The target was shikimate kinase from an Actinomycetes bacterium.

Target sequence: MNFTKKVVLIGPMGAGKTTLGKLLASEFSCEYFDNDFEMTKRYGYSQEELSSMPVIALHEVESRYLADVLMQDAPFITGAAASVVDYPENRALLEANTAIYLHIPLEQVISRAGNTGVGRQALAHDAEKVLTERYLRRDPLYRAVAALTVDLTDQPQHDAEIISNFLQSQS

Starting minibinder sequence: MSLEEEFDELIEKNPKYVIEFMENEEKWKKFLKIYKEFKKKMKEEKDEEIKKKYVEEYAKKFEKLKKEWDKIKN

The two are predicted to dock like this:
Amino acid sequence: MNFTKKVVLIGPMGAGKTTLGKLLASEFSCEYFDNDFEMTKRYGYSQEELSSMPVIALHEVESRYLADVLMQDAPFITGAAASVVDYPENRALLEANTAIYLHIPLEQVISRAGNTGVGRQALAHDAEKVLTERYLRRDPLYRAVAALTVDLTDQPQHDAEIISNFLQSQS
Amino acid sequence: MSLEEEFDELIEKNPKYVIEFMENEEKWKKFLKIYKEFKKKMKEEKDEEIKKKYVEEYAKKFEKLKKEWDKIKN
Repeated sequence: MNFTKKVVLIGPMGAGKTTLGKLLASEFSCEYFDNDFEMTKRYGYSQEELSSMPVIALHEVESRYLADVLMQDAPFITGAAASVVDYPENRALLEANTAIYLHIPLEQVISRAGNTGVGRQALAHDAEKVLTERYLRRDPLYRAVAALTVDLTDQPQHDAEIISNFLQSQS
Repeated sequence: MSLEEEFDELIEKNPKYVIEFMENEEKWKKFLKIYKEFKKKMKEEKDEEIKKKYVEEYAKKFEKLKKEWDKIKN
């Protein structure tokens, strides 16, 4: 198999970047780099530090990872943080490589957040407003940089086949 | 806007300092300590006047750290 691409999975948190990334990496016999794991491994930030630092610092670490991983030789598959598309320099990096947008409808983004929330009713209302704003702002940004937008199903194996077929057609 | 958000906005208005602190381990540890202490005190305190004093106190700590950093850069 002559897979030679640097593939970046983009999309909201909870879209299944890890599951699909691992499936694709197995299919193409290449490395999968998990964004969260790699930030700890490469830079020494503990998970507690990443969860407790100011948002602007977290976005800087996430942007640094995107730039650093894309300096490595192909092939590989990596996830990127949901926030990366907010920054023009990151969008340029994504456009220069093979970004795959893992799309789920806003209703599913909200529903998935509600299933994990504490104080569901009050938190879900405030979280719904935040998630809606992020979706409306980021969805067009994801689509603009992506080589492929995939409308995810409940079947990760099927979704991986769609992506695999696309990637093979690009070689 | 809550009093907690006032400090977050002060930090967000100073992105260059935050990013530069991240590149200096000593300054990053000092900054993160200031930030985490502020968040803890604001979470535990119910009195709005005391919360206002915390916002002022921690803003001064952040400004002091910025001034210390400026001396190192120059």

All structures and binding effects described here were computed, and none was tested by experiment.

## Trial 1: Position 26

The first replacement changed glutamate 26 to lysine in the binder's second helix, where the glutamate had no stable contact with the target. Predicted binding improved greatly, and the variant became the current lead.

Lys26 made no stable contact either, but nearby binder Trp28 now rested against target Tyr45. The target's surface here carried several glutamates, so trading a negative charge for a positive one may have helped from a distance.

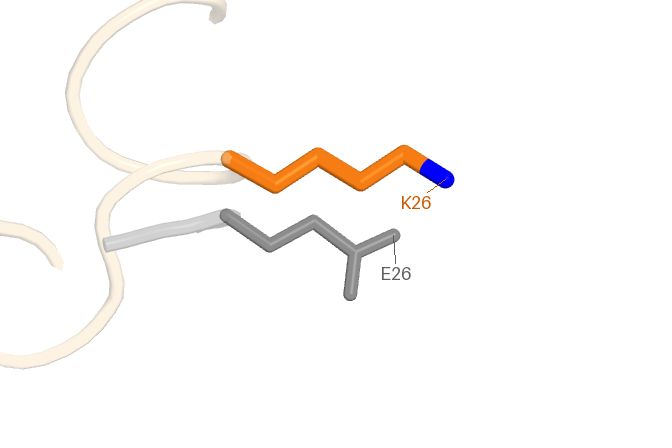
Glutamate 26 to lysine, with the old side chain gray and the new one orange; target residues, blue in other close-ups, are too distant to appear. Here and below, any dashes link polar atoms that lie close in one sampled model; the description keeps to bonds found in a majority of the models.

## Trial 2: Position 19

In the binder's first helix, isoleucine 19 to phenylalanine enlarged a side chain that lay against target Glu60. The variant came out far behind in the prediction and was dropped.

It could not be placed reliably on the target. The ring may have been hard to accommodate among the neighbors it had in this particular sequence.

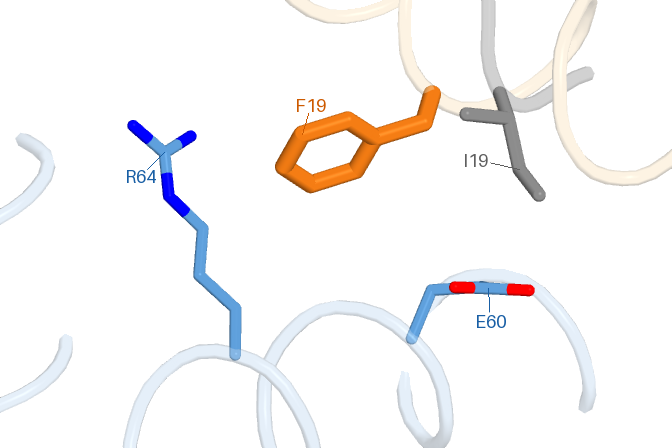
Isoleucine 19 to phenylalanine, beside target Glu60 and Arg64.

## Trial 3: Position 8

Aspartate 8 to glutamate lengthened a first-helix side chain that had no lasting target contact. Predicted binding was sharply reduced, and the current lead stayed.

Glu8 found no partner. Elsewhere, binder Trp28 lost a hydrogen bond to target Glu49, and binder Lys36 left target Ser52. The contacts did not explain why so small a replacement had these effects.

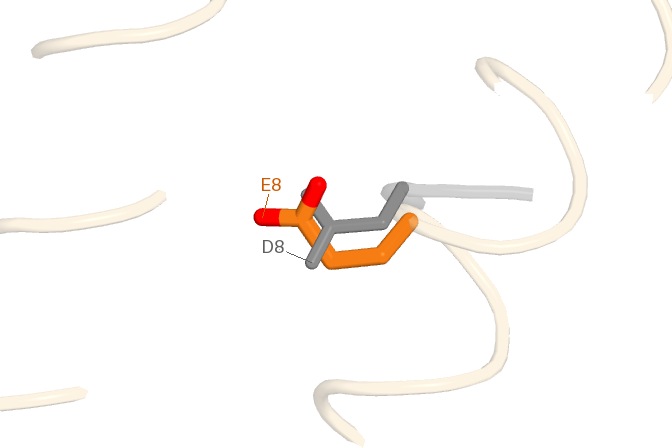
Aspartate 8 to glutamate, with no target residue near enough to draw.

## Trial 4: Position 15

Proline 15 to alanine altered a first-helix residue that touched target Ile56. The variant outperformed the current lead in silico and took its place.

Ala15 kept the Ile56 contact. Alanine has the backbone amide hydrogen that proline lacks and generally suits helices, so the benefit may have been structural. The hydrogen bond from binder Trp28 to target Glu49 disappeared here too, suggesting that it was dispensable.

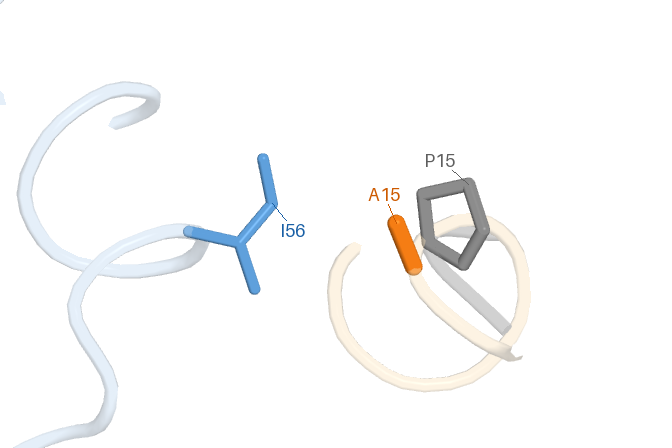
Proline 15 to alanine, next to target Ile56.

## Trial 5: Positions 19, 22, 32 and 35

This trial combined isoleucine 19 to lysine, methionine 22 to tryptophan, leucine 32 to glutamate and tyrosine 35 to arginine. In the first helix, Ile19 had touched target Glu60, and Met22 target Ala57 and Glu60. In the second, Leu32 had met target Glu49 and Met53, and Tyr35 target Met53 and Pro54. The combination fell far behind in the prediction and was discarded.

No dependable binding arrangement emerged. Putting three charges and a bulky ring into a largely nonpolar face probably disrupted its packing, though no single replacement could be blamed.

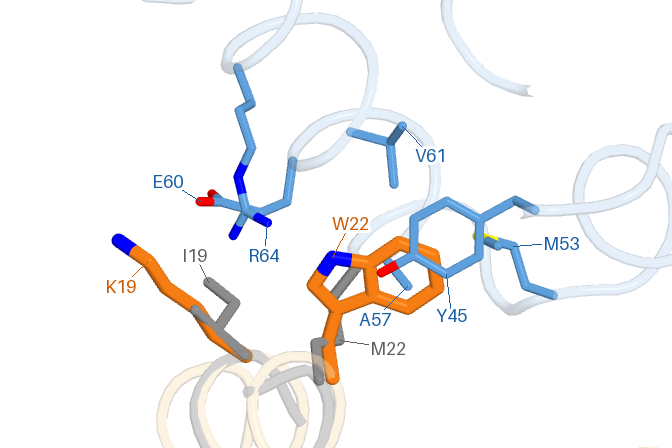
Methionine 22 to tryptophan and isoleucine 19 to lysine, overlaid on the earlier pose near target Tyr45, Ala57, Glu60 and Arg64.

## Trial 6: Positions 19, 31, 35 and 36

The replacements were isoleucine 19 to valine, phenylalanine 31 to leucine, tyrosine 35 to glutamine and lysine 36 to tyrosine. Ile19 had contacted target Glu60, both aromatic residues had touched target Pro54, and Tyr35 had also reached target Met53. Lys36 had formed a salt bridge with target Glu48. Predicted binding was greatly reduced, so the set was not kept.

The binder shifted, bringing its Glu12 against target Pro54 and Val55 while losing the links from its Ala15 to target Ile56 and its Glu23 to target Arg64. Val19 and Leu31 had no stable contacts, Gln35 hydrogen-bonded to the backbone of target Ser52, and Tyr36 leaned on target Glu48. The new contacts apparently could not repay the lost packing and charge pairs.

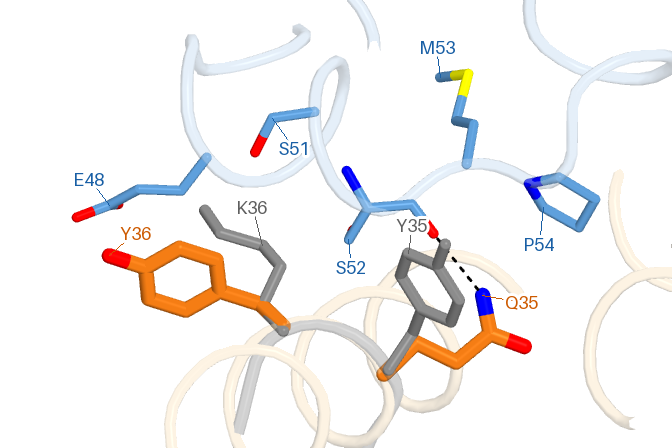
Tyrosine 35 to glutamine and lysine 36 to tyrosine, with the binders superimposed near target Glu48, Ser52, Met53 and Pro54.

## Trial 7: Position 28

Tryptophan 28 to tyrosine changed a second-helix residue nestled against target Tyr45, Met53 and Ala57. The variant heavily underperformed in silico, and tryptophan was retained.

The model gave no trustworthy placement for the binder. Tyrosine's single ring probably could not span the nonpolar patch covered by tryptophan's fused rings.

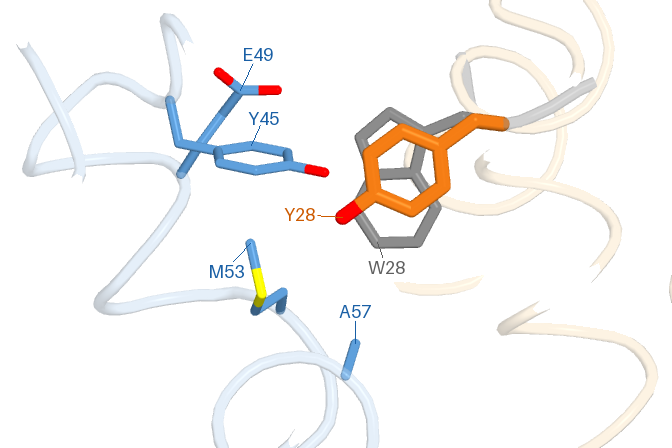
Tryptophan 28 to tyrosine, overlaid on the earlier pose among target Tyr45, Glu49, Met53 and Ala57.

## Trial 8: Positions 31 and 35

Phenylalanine 31 to leucine was paired with tyrosine 35 to phenylalanine in the second helix. Both old rings had touched target Pro54, and Tyr35 also target Met53. The pair came out ahead in the prediction and entered the current lead.

Leu31 had no persistent contact, but Phe35 covered target Ser52, Met53 and Pro54, and binder Val18 gained contacts with target Ile56 and Ala57. The two smaller side chains may have let the helices settle more snugly on the target, although their separate contributions were unresolved.

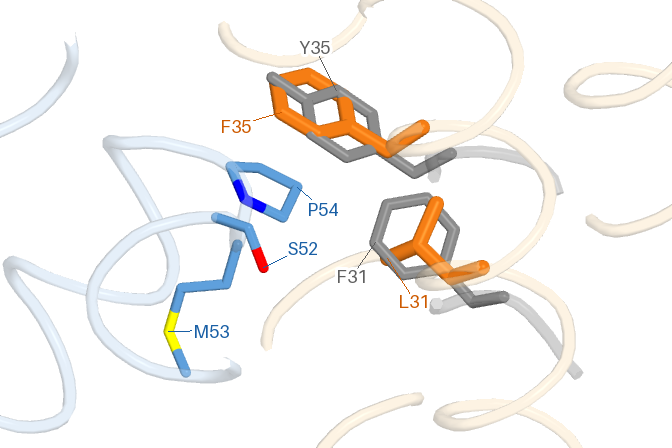
Tyrosine 35 to phenylalanine and phenylalanine 31 to leucine, by target Ser52, Met53 and Pro54.

## Trial 9: Positions 11, 19, 29 and 36

This variant carried isoleucine 11 to phenylalanine, isoleucine 19 to asparagine, lysine 29 to histidine and lysine 36 to serine. The first-helix isoleucines had touched target Pro54 and Glu60, respectively. In the second helix, Lys29 had no regular partner, while Lys36 had paired with target Glu48 and touched target Ser52. Predicted binding dropped steeply, leaving the current lead in place.

With no reliable complex to inspect, the cause was uncertain. Crowding at position 11, lost nonpolar surface at 19 and removal of two positive charges were all plausible.

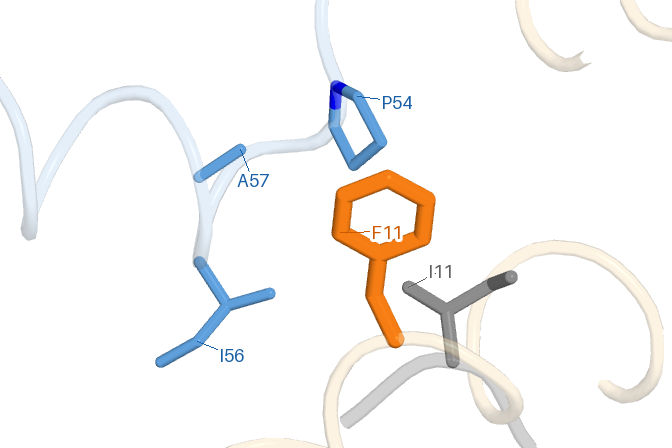
Isoleucine 11 to phenylalanine, near target Pro54, Ile56 and Ala57.

## Trial 10: Positions 15, 19, 32 and 35

Alanine 15 to valine and isoleucine 19 to leucine changed residues touching target Ile56 and Glu60, respectively. Alongside them, leucine 32 to arginine and phenylalanine 35 to valine changed residues that together covered target Glu49 and Ser52 through Pro54. The variant finished far behind in the prediction and was set aside.

The binder moved to another site, with Val15 and Leu19 on target Leu136, Val35 against target Glu107, and Arg32 forming salt bridges with target Glu107 and Glu128. The move suggested that the altered face no longer matched the original patch.

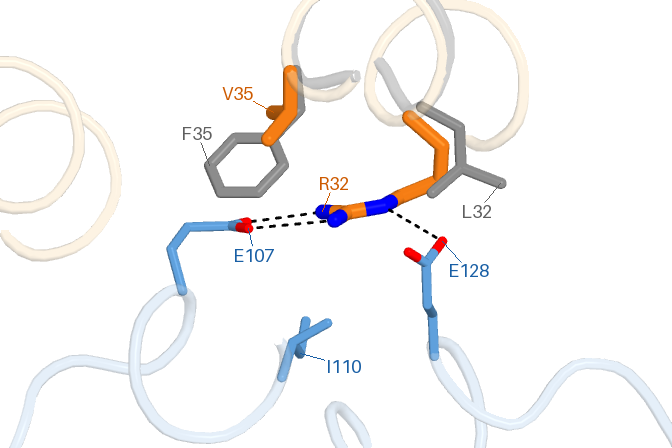
Leucine 32 to arginine and phenylalanine 35 to valine, with the binders superimposed near target Glu107, Ile110 and Glu128.

## Trial 11: Positions 34 and 37

Isoleucine 34 to methionine and glutamate 37 to aspartate affected second-helix residues without stable target contacts. Predicted binding was essentially unchanged, and neither replacement was adopted.

Neither new residue engaged the target. Each preserved the general character of its predecessor, nonpolar or acidic, which probably left the interface undisturbed.

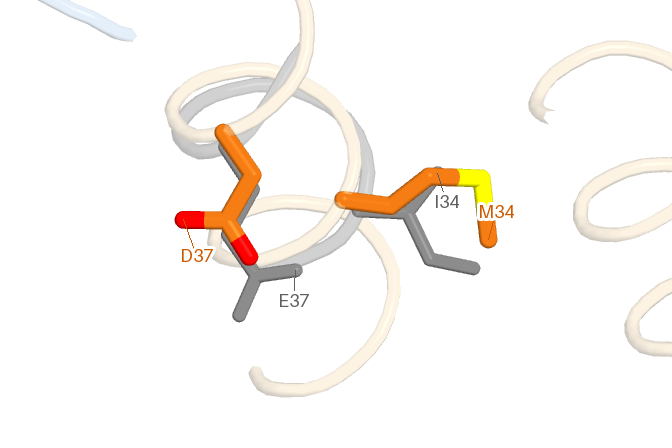
Isoleucine 34 to methionine and glutamate 37 to aspartate, with no target residue in drawing range.

## Trial 12: Positions 8, 11, 19 and 64

Aspartate 8 to glutamate, isoleucine 11 to leucine and isoleucine 19 to phenylalanine in the first helix were joined by lysine 64 to alanine in the third. Ile11 had touched target Pro54 and Ile19 target Glu60, while the other two had no lasting contacts. Predicted binding improved, and all four passed into the current lead.

Glu8 now lay against target Val55 and hydrogen-bonded to its backbone. Leu11 kept target Pro54, and Phe19 reached target Ile56 as well as Glu60. Binder Ala64 stayed out of contact, and binder Val18 lost target Ala57. Glu8 and Phe19 had each fared badly alone in an earlier lead, so their extra reach seemed useful only in the right surrounding sequence.

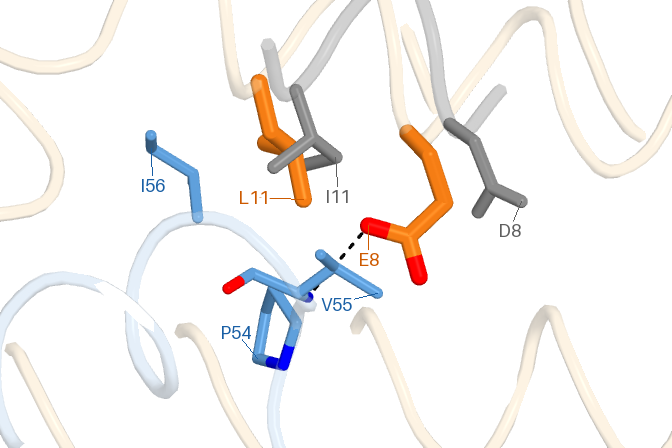
Isoleucine 11 to leucine and aspartate 8 to glutamate, beside target Pro54, Val55 and Ile56.

## Trial 13: Positions 19, 22, 31 and 35

Phenylalanine 19 to glutamine and methionine 22 to glutamate came with two reversions, leucine 31 to phenylalanine and phenylalanine 35 to tyrosine. Phe19 and Met22 had together covered target Ile56, Ala57 and Glu60, Phe35 had covered target Ser52 through Pro54, and Leu31 had no stable partner. The variant underperformed by a wide margin in silico and was rejected.

Its position on the target was unresolved. The restored rings had been tolerated before, so suspicion fell on the polar replacements, particularly a negative charge introduced beside target Glu60.

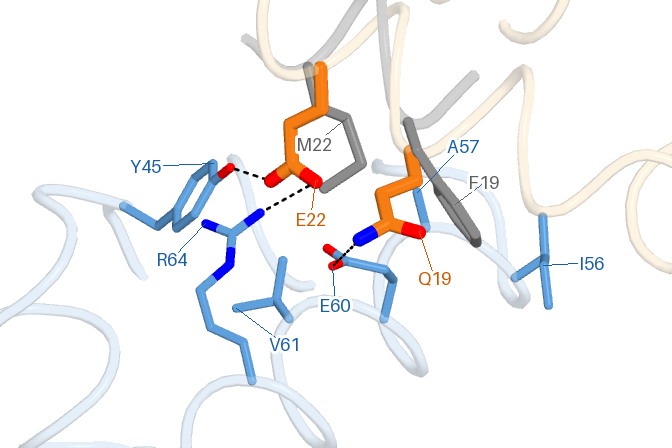
Methionine 22 to glutamate and phenylalanine 19 to glutamine, near target Ile56, Ala57, Glu60 and Arg64.

## Trial 14: Positions 11, 19, 23 and 35

This trial tested leucine 11 to phenylalanine, phenylalanine 19 to leucine, glutamate 23 to serine and phenylalanine 35 to histidine. Leu11 and Phe35 had shared target Pro54, with Phe35 also on Ser52 and Met53. Phe19 had touched target Ile56 and Glu60, and Glu23 had formed a salt bridge with target Arg64. Predicted binding was much reduced, and the current lead stood.

Phe11 still met target Pro54, and His35 kept target Met53 and Pro54 while hydrogen-bonding to the Ser52 backbone. Binder Leu31 and Lys36 gained contacts with the same stretch. However, Leu19 did not reach target Ile56 and Ser23 lost the salt bridge, losses that may have outweighed the gains.

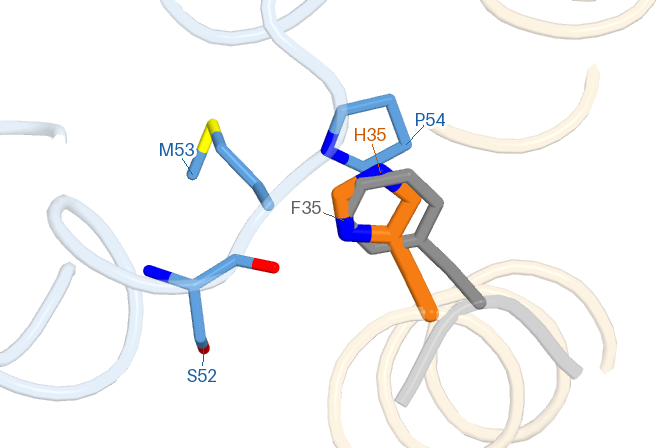
Phenylalanine 35 to histidine, against target Ser52, Met53 and Pro54.

## Trial 15: Position 22

Methionine 22 to tyrosine put a ring where a flexible side chain had touched target Ala57 and Glu60. The variant came out behind in the prediction, so methionine stayed.

Tyr22 lay against target Glu60 and Arg64. Binder Trp28 gained a hydrogen bond to target Tyr45 but lost its packing against Tyr45 and Met53. Binder Val18 regained target Ala57, binder Glu8 lost its packing against target Val55, and binder Glu23 approached the like-charged target Glu60. The rigid ring probably pushed its neighbors into a poorer fit.

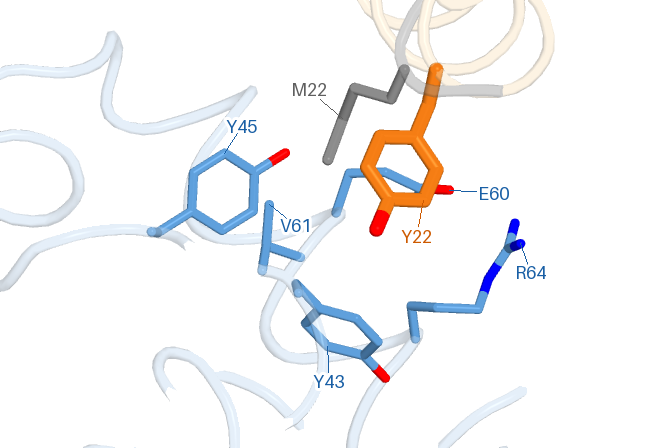
Methionine 22 to tyrosine, with the binders superimposed near target Tyr45, Glu60, Val61 and Arg64.

## Trial 16: Positions 8, 11, 23 and 35

The replacements were glutamate 8 to proline, leucine 11 to isoleucine, glutamate 23 to aspartate and phenylalanine 35 to arginine. In that order, the old residues had engaged target Val55, Pro54, Arg64 and the stretch from Ser52 to Pro54. Predicted binding was strongly reduced, and none was carried forward.

No credible pose was found. Proline could not supply glutamate's side-chain hydrogen bond, aspartate may have been too short for the salt bridge, and arginine probably suited the nonpolar patch poorly.

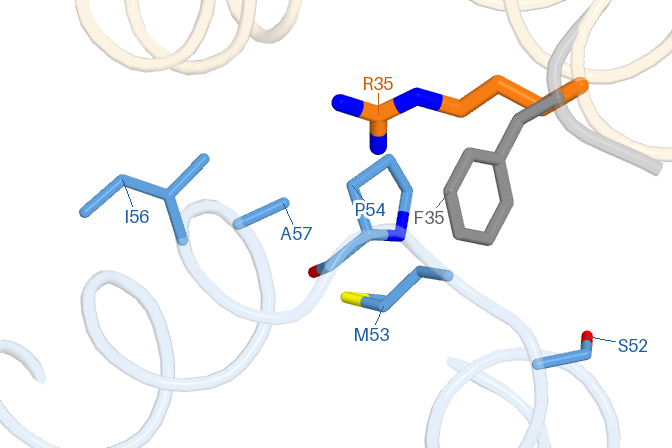
Phenylalanine 35 to arginine, overlaid on the earlier pose near target Ser52, Met53 and Pro54.

## Trial 17: Position 35

Phenylalanine 35 to tyrosine restored a hydroxyl to the ring lying over target Ser52, Met53 and Pro54. The variant came out about level in the prediction, and the current lead kept phenylalanine.

Tyr35 made the same contacts, suggesting that the ring mattered more than the hydroxyl. This also cautioned against crediting the gain in trial 8 to position 35 alone.

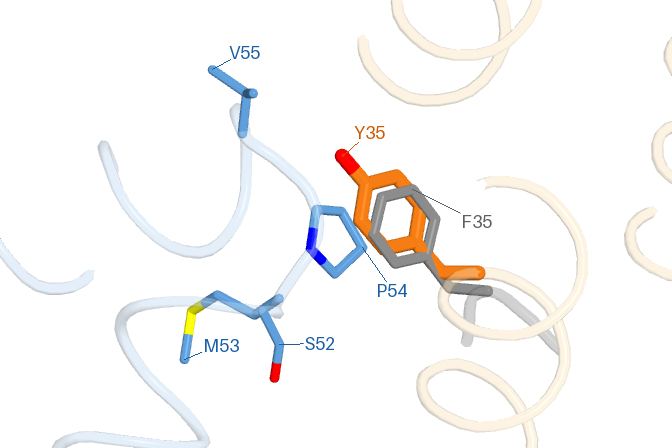
Phenylalanine 35 to tyrosine, beside target Ser52, Met53, Pro54 and Val55.

## Trial 18: Positions 18 and 44

Valine 18 to alanine changed a first-helix residue touching target Ile56, and glutamate 44 to lysine changed a second-helix residue with no stable contact. The pair greatly underperformed in silico and was not retained.

Neither new residue engaged the target. Binder Glu8 and Phe35 lost their packing against target Val55 and Ser52, respectively, and the salt bridge from binder Lys36 to target Glu48 broke. Trimming valine may have loosened the whole interface, though an effect of Lys44 could not be excluded.

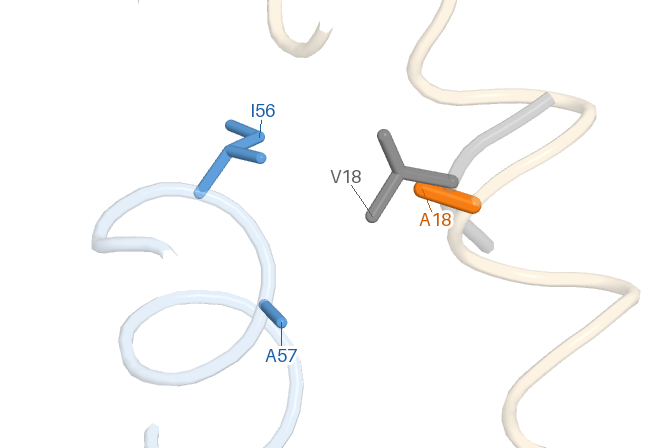
Valine 18 to alanine, near target Ile56 and Ala57.

## The resulting design

The best design was the one from trial 12, which also carried the replacements from trials 1, 4 and 8. Its predicted binding was greatly improved over the start, and its interface was modeled with confidence.

Final sequence: MSLEEEFEELLEKNAKYVFEFMENEKKWKKLLKIFKEFKKKMKEEKDEEIKKKYVEEYAKKFEALKKEWDKIKN

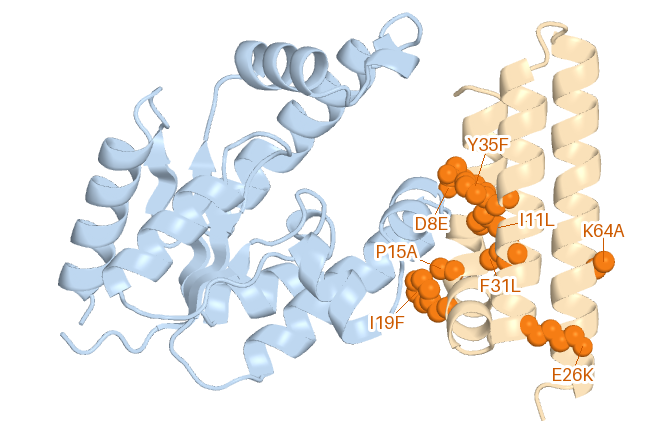
The whole final complex, with the target pale blue, the binder pale orange and side chains that differ from the start as orange spheres.

The predictions favored a nonpolar binder face over target Met53, Pro54, Ile56 and Ala57. On the binder's second helix, this meant tryptophan at 28, leucine at 32, and phenylalanine or tyrosine at 35. On the first, it meant an aliphatic residue at 11, valine at 18, flexible methionine at 22 and a hydrophobic residue at 19. Salt bridges flanked this face, from binder Glu23 to target Arg64 and from binder Lys36 to target Glu48, while binder Glu8 reached the backbone of target Val55. Binder Lys26 and Ala15 each helped without adding a contact of their own, whereas Glu8 and Phe19 were favored only as part of a combination.

The predictions disfavored tyrosine at binder position 22 or 28. On the less direct evidence of combined replacements, they also argued against shrinking Val18, giving up either salt bridge, or putting charged or strongly polar side chains at 19, 22, 32 or 35.